Target, the plasmid stabilization system protein from Methanobrevibacter: MSLKKDTYNITLTPSADKYLKHLSKRNKDDVKRIIDTIKEIPDNQYNYKSLEGKFKGAKRARTGDYRIIFTINKKNKPFEIRIHEIGLRKNIYK

Starting design, an 80-residue minibinder: MSELKKMLKKILEEEFDVILEEGEKRGMTFAEVIQFSSIFEKVVLEYEEDILKNYTSEEELRKFIRKMLLSLMFIFQANQ

Predicted structure:
């Protein structure tokens, strides 16, 4: 796999981006853990649980108390991983 | 050179704080930070043998890795 080409393009919704910006001012270590988890999604894509209800069609990754709600879109290249929501498990449950 | 490889991996992990700080200063989104971090790590790992051949102390490695980070971030942003 070439360094210049990644098979996945990662995007964040404005709310996910804002969450990380605010968290980075209080706990950079947790931001690093969340980002590492996001970077691992392509290699672990078949290990994520598909969600139902409100987030139907999305998947969930977790690191510590954090949950990351994302979708993978493979209709076009590069494939897209879209981060929809990041939060604590108690706040993300519906 | 297992010890030097472990030292380089430690430096890369610690340099992520610099990526966060520089990204904020430069107005990068977290998507851009994540993408740059992945590119930077891949570049360092691709040239790992050459880097470790030319830089054998922690101080020299940190100095070189920091310079590489800032140069690559500049190029990354120019291409956004």
């Amino acid at each position: 796999m070439s360094l210049k080409k990644d098979t996945y393009n990662i995007t964040l919704t404005p709310s996910a981006d804002k969450y990380l910006k605010h968290l980075s001012k209080r706990n950079k270590d947790d931001v690093k853990r969340i980002i590492d988890t996001i970077k691992e999604i392509p290699d672990n894509q078949y290990n994520y649980k598909s969600l139902e209800g409100k987030f139907k069609g999305a998947k969930r990754a977790r690191t510590g108390d954090y949950r990351i709600i994302f979708t993978i879109n493979k209709k076009n290249k590069p494939f897209e991983i879209r981060i929809h929501e990041i939060g604590l498990r108690k706040n993300i449950y519906k | 050179m297992s010890e030097l490889k472990k030292m380089l991996k430690k430096i890369l992990e610690e340099e992520f704080d610099v990526i966060l700080e520089e990204g904020e200063k430069r107005g990068m989104t977290f998507a851009e930070v994540i993408q740059f971090s992945s590119i930077f790590e891949k570049v360092v790992l691709e040239y790992e043998e050459d880097i470790l051949k030319n830089y054998t102390s922690e101080e020299e490695l940190r100095k070189f890795i920091r310079k590489m980070l800032l140069s690559l971030m500049f190029i990354f942003q120019a291409n956004q």

Every structure and effect here is computed, with each outcome decided by a prediction rather than an assay.

## Mutant 1: I34->M

Binder I34, in helix 2, rests against target I35, I38 and K39. With methionine there, predicted binding is greatly reduced, and the binder can no longer be placed reliably on the target. Both side chains are nonpolar, so the likely problem is shape: a longer, unbranched chain may not fit this spot.

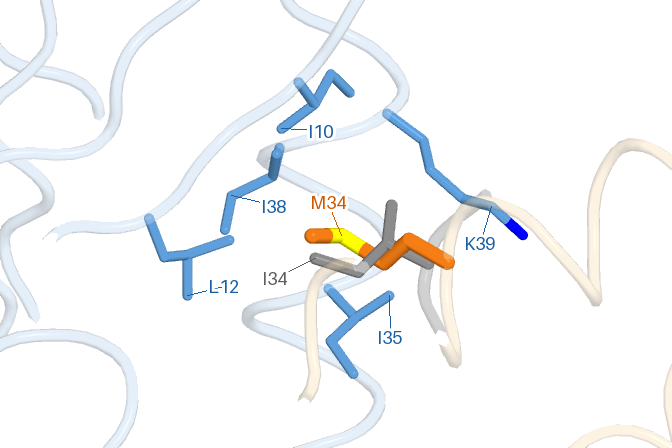
I34->M near target I35, I38 and K39, with the old side chain gray, the new one orange and target residues blue. Here and below, any dashes link polar atoms that lie close in one sampled model; only those that persist from model to model count as bonds in the text.

## Mutant 2: I34->Y and K42->I

The starting design's I34, beside target I35, I38 and K39, becomes aromatic, while binder K42, which has no lasting contact, loses its charge. Predicted binding is again sharply reduced, leaving no trustworthy model of the complex. Crowding by tyrosine would agree with the methionine result, though K42->I may contribute.

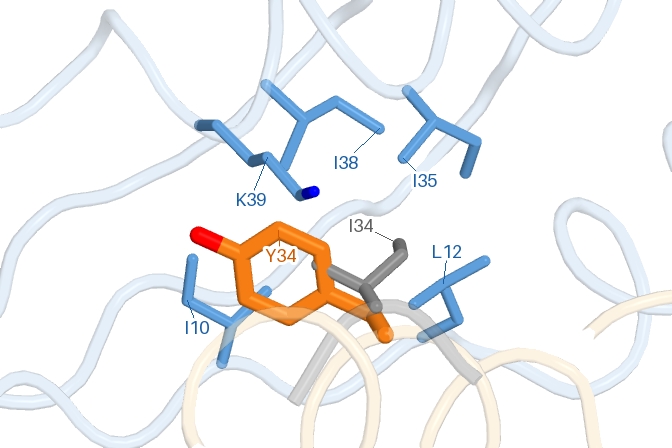
I34->Y with target I10, L12, I35, I38 and K39.

## Mutant 3: L20->V and F30->H

Binder L20, in helix 1, touches target K28 and V31. Binder F30, in helix 2, lies against target L20, K21 and I35 and makes a backbone hydrogen bond to target D17. The pair leaves predicted binding far reduced, and the binder's position becomes uncertain. Valine has less reach and histidine is more polar, so either could weaken the nonpolar contact.

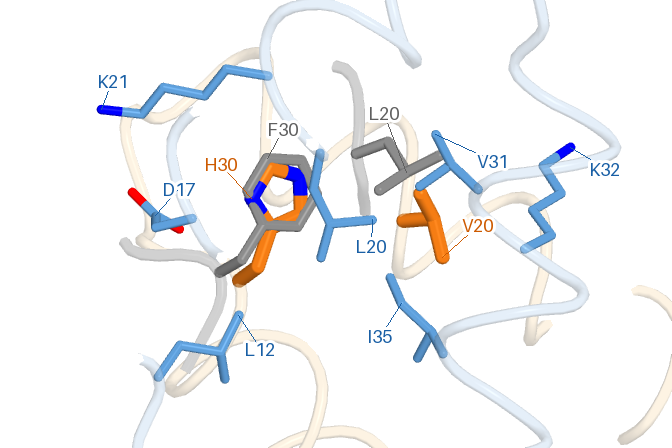
F30->H and L20->V among target D17, L20, K21, V31 and I35.

## Mutant 4: E46->Q

Binder E46, in helix 2, has no consistent contact with the target. Removing its charge leaves predicted binding essentially unchanged. Glutamine finds no partner either, so there seems little to gain or lose. The starting design remains the best design so far.

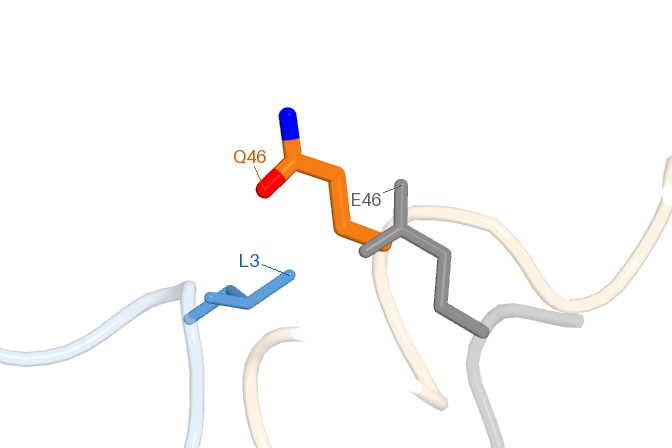
E46->Q near target L3.

## Mutant 5: F30->M

Methionine replaces the binder's aromatic ring beside target L20, K21 and I35. Predicted binding is improved, and this becomes the best design so far.

M30 keeps the backbone hydrogen bond to target D17 and the contacts with target L20 and K21, and now lies against D17 instead of I35. A flexible nonpolar chain may follow this surface better than a rigid ring. The gain comes despite the loss of a salt bridge between binder E21 and target K28.

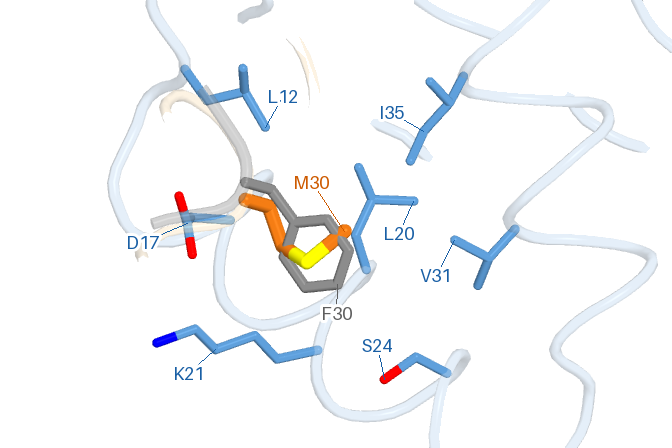
F30->M with target D17, L20, K21 and I35.

## Mutant 6: D17->A and M30->H

Binder D17, in helix 1, forms a salt bridge with target K32 but sits near the like charge of target D29. Binder M30 touches target D17, L20 and K21. Against the F30->M design, predicted binding is greatly reduced.

A17 makes no lasting contact. H30 stays against target L20 and K21 and adds a hydrogen bond to target D17, and binder E24 gains one to target S24. These bonds apparently cannot offset the lost salt bridge, the added polarity at position 30, or both.

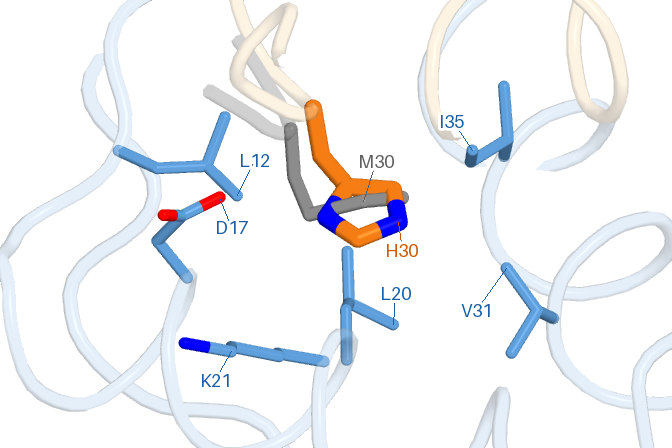
M30->H beside target D17, L20 and K21.

## Mutant 7: E14->D

Binder E14, in helix 1, does not engage the target steadily. With the shorter acid, predicted binding is about the same. D14 also makes no regular contact, as expected for a position outside the interface.

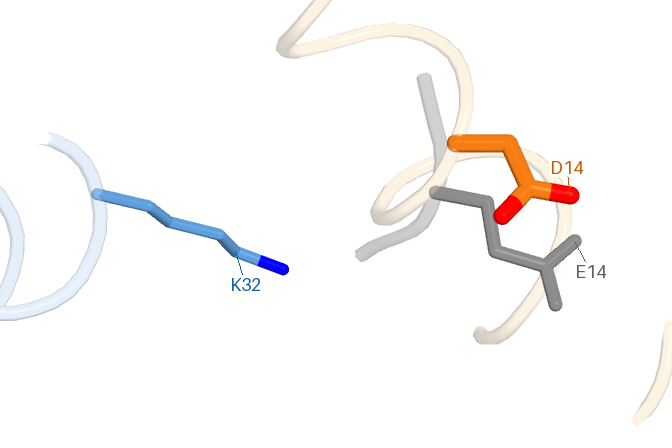
E14->D with target K32.

## Mutant 8: L20->H and E41->D

Binder L20 contacts target K28 and V31, and binder E41, in helix 2, forms a salt bridge with target K39. Together the edits reduce predicted binding.

H20 leaves both partners and only grazes target S24, while D41 keeps the salt bridge. Elsewhere, binder Q35 gains hydrogen bonds to the backbone of target Y8 and I10, and binder S37 settles against K39. The lost leucine contact is the likelier cause, although neither edit is tried alone.

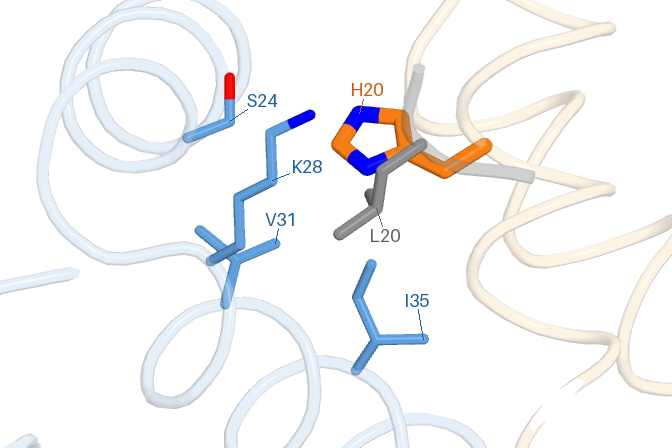
L20->H near target S24, K28 and V31.

## Mutant 9: M30->K and I34->V

Binder M30 lies along target D17, L20 and K21, and binder I34 touches target I35 and K39. Predicted binding is reduced by a wide margin, and no dependable arrangement of the complex emerges. Lysine brings a positive charge near target L20 and K21, which may be costly even with target D17 close by. The effect of the smaller valine cannot be separated from this.

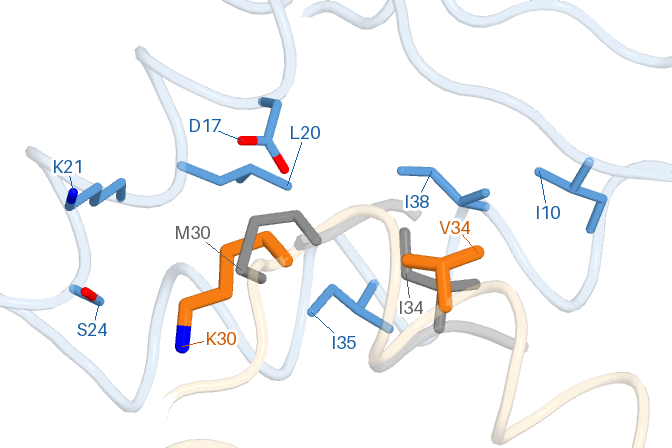
M30->K and I34->V with target D17, L20, K21, I35 and I38.

## Mutant 10: E24->W and E41->Y

Binder E24, in helix 1, only brushes target K25, while binder E41 pairs with target K39. Swapping both acids for aromatics reduces predicted binding.

W24 spreads over target K21, S24 and K25, but Y41 hardly reaches K39 and the salt bridge is gone. Near these lysines, negative charge is plausibly worth more than added bulk.

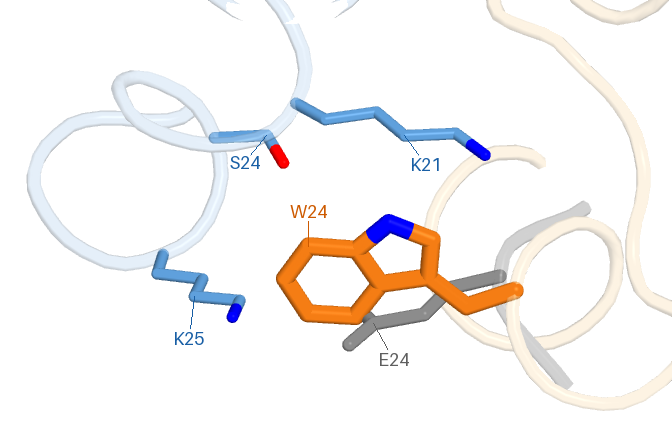
E24->W beside target K21, S24 and K25.

## Mutant 11: F16->L

Binder F16, in helix 1, sits against target K32 and I35. Leucine improves predicted binding, so the best design so far now carries F30->M and F16->L.

L16 keeps the same partners, and the gains appear elsewhere. Binder D17 rests against target K32, binder A31 meets target L12, and binder Q35 hydrogen bonds to the backbone of target Y8. A smaller nonpolar side chain may let both helices seat more closely.

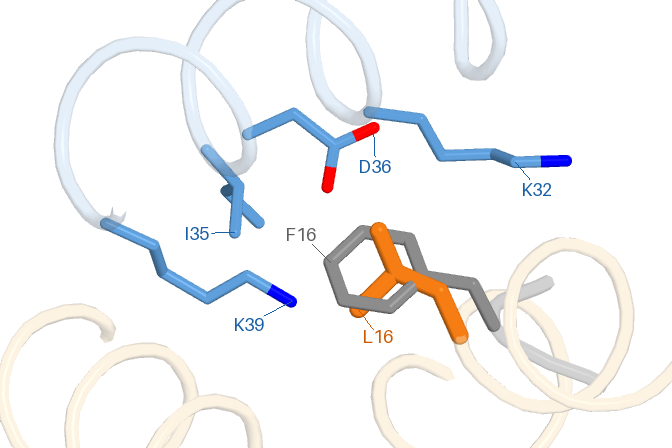
F16->L with target K32, I35, D36 and K39.

## Mutant 12: E21->R

In the current model, binder E21 in helix 1 forms a salt bridge with target K28. Reversing its charge leaves predicted binding effectively unchanged. R21 has no steady partner, which suggests that this salt bridge contributes little, consistent with its loss in mutant 5.

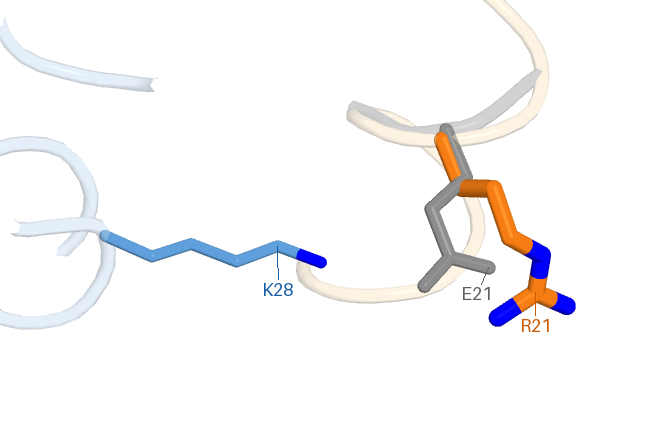
E21->R near target K28.

## Mutant 13: D17->Y and I34->T

Binder D17 touches target K28 and K32 and forms a salt bridge with the latter. Binder I34 contacts target I10, L12, I35 and I38. Predicted binding is improved, and both edits join the best design so far.

Y17 gives up the salt bridge but lies along target K28, D29 and K32 and hydrogen bonds to D29. T34 retains target I10, I35 and I38. Binder E24 shifts its salt bridge from target K25 to K28, and binder E46 reaches target L3.

Tyrosine plausibly suits the lysines' nonpolar stems while offering D29 a hydroxyl instead of a like charge. Threonine keeps isoleucine's branching in a smaller volume. Neither edit can be credited alone.

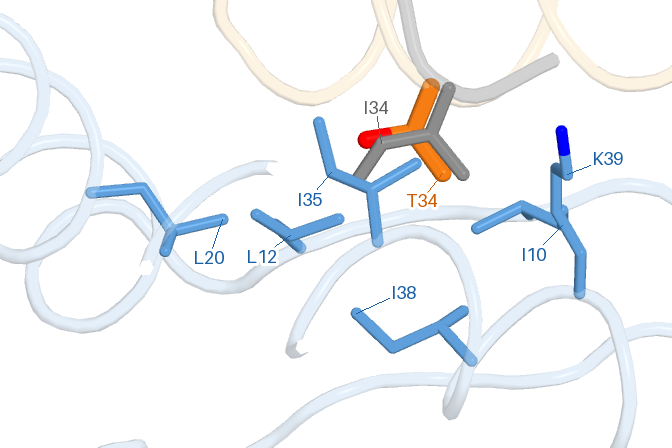
I34->T among target I10, L12, I35 and I38.

## Mutant 14: A31->G and E46->L

Binder A31, in helix 2, touches target L12 and makes a backbone hydrogen bond to target D17. Binder E46 now lies against target S2 and L3. Predicted binding is roughly unchanged.

G31 loses L12 but keeps the backbone bond, and L46 retains only L3. Binder Q35 trades its hydrogen bond to the backbone of target Y8 for one to target N9. These contacts appear minor, unless the changes offset each other.

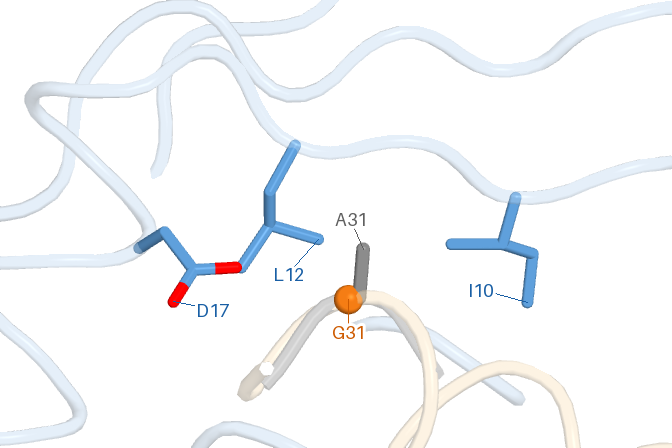
A31->G with target I10, L12 and D17.

## Mutant 15: L16->K and V43->A

Binder L16 rests on target K32 and I35, whereas binder V43, in helix 2, has no regular target contact. This mutant's predicted binding is strongly reduced.

K16 gains a salt bridge with target D36, but loses I35 and sits near the like charges of target K32 and K39. Binder E13 pairs with K32 yet comes close to the acidic D36, and binder E46 leaves target L3. Repulsion and lost nonpolar contact probably outweigh the new salt bridges, though V43->A could also affect the binder's fold.

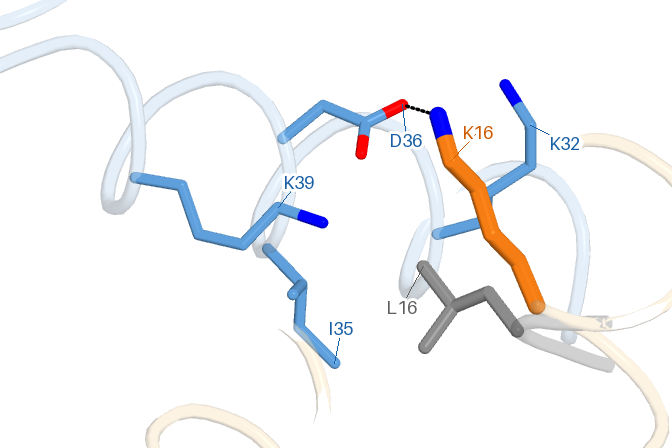
L16->K with target K32, I35, D36 and K39.

## Mutant 16: V33->I

Binder V33, in helix 2, makes only glancing contact with target I35. Enlarging it leaves predicted binding much as it was. I33 is just as marginal, so the extra carbon seems to add no useful contact. A new hydrogen bond from binder E24 to target S24 brings no evident benefit.

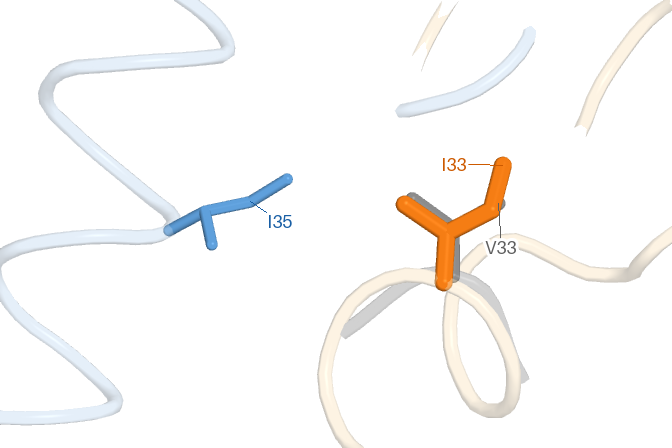
V33->I near target I35.

## Mutant 17: A31->S

Serine adds a hydroxyl at binder A31, which touches target L12 and bonds through its backbone to target D17. Predicted binding is practically unchanged.

S31 keeps both interactions and adds a hydrogen bond to the L12 backbone. Binder Q35 meets target N9, while binder E46 loses target L3. The new bond may only repay the cost of taking the hydroxyl out of water.

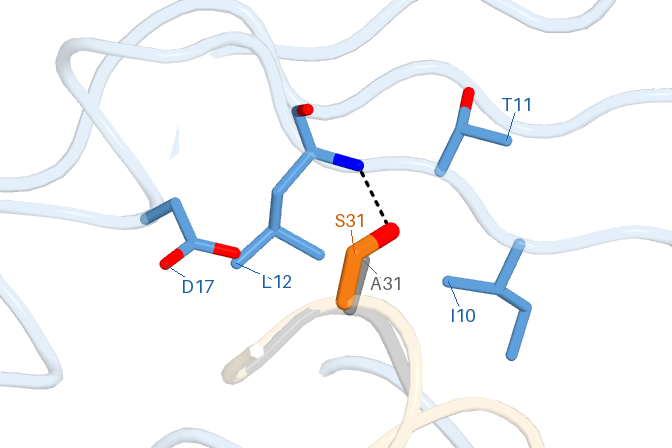
A31->S beside target I10, T11, L12 and D17.

## Mutant 18: E21->D

Binder E21 now only skims target K28. With aspartate, predicted binding is again about unchanged, and the edit is not kept. D21 forms a salt bridge with K28, and binder E46 loses target L3. As with arginine, pairing at position 21 seems to matter little.

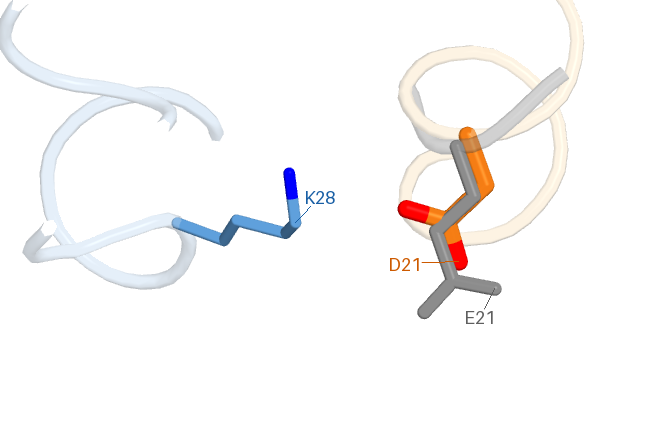
E21->D with target K28.

## The final design

The best design overall is mutant 13, carrying F16->L, D17->Y, F30->M and I34->T. Its interface is modelled with confidence, and its predicted binding is greatly improved over the start.

Final sequence: MSELKKMLKKILEEELYVILEEGEKRGMTMAEVTQFSSIFEKVVLEYEEDILKNYTSEEELRKFIRKMLLSLMFIFQANQ

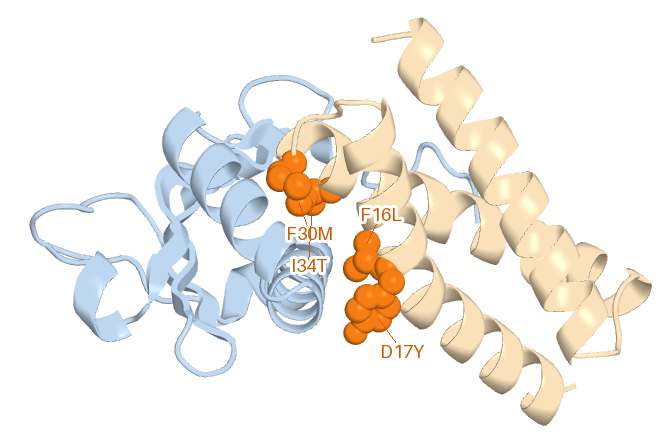
The whole final complex, with the target pale blue, the binder pale orange and side chains that differ from the start as orange spheres.

## What this target wants

On binder helix 1, the predictions favor leucine at 16 against target K32 and I35, and leucine at 20 against target V31. Tyrosine at 17 runs along target K28 and K32 and hydrogen bonds to D29.

On helix 2, they favor flexible, nonpolar methionine at 30, beside target D17, L20 and K21. Position 34 appears to need a compact side chain against target I10, I35 and I38. Threonine serves alongside Y17, although valine combined with K30 fares poorly. Position 31 tolerates the small residues tried, all of which keep its backbone bond to target D17.

Polar contacts complete the modelled interface. Binder E24 pairs with target K28, binder Q35 bonds to the backbone of target Y8 and I10, and binder S37 and E41 engage target K39. The acids at 24 and 41 look worth keeping, while the edits at 14, 21, 33 and 46 show little effect.

The predictions disfavor methionine at 34. On the less certain evidence of paired edits, they also disfavor tyrosine at 34, lysine at 16, alanine at 17, valine or histidine at 20, and histidine or lysine at 30. Overall, they favor well-fitted nonpolar contact over an extra hydrogen bond or salt bridge gained at its expense.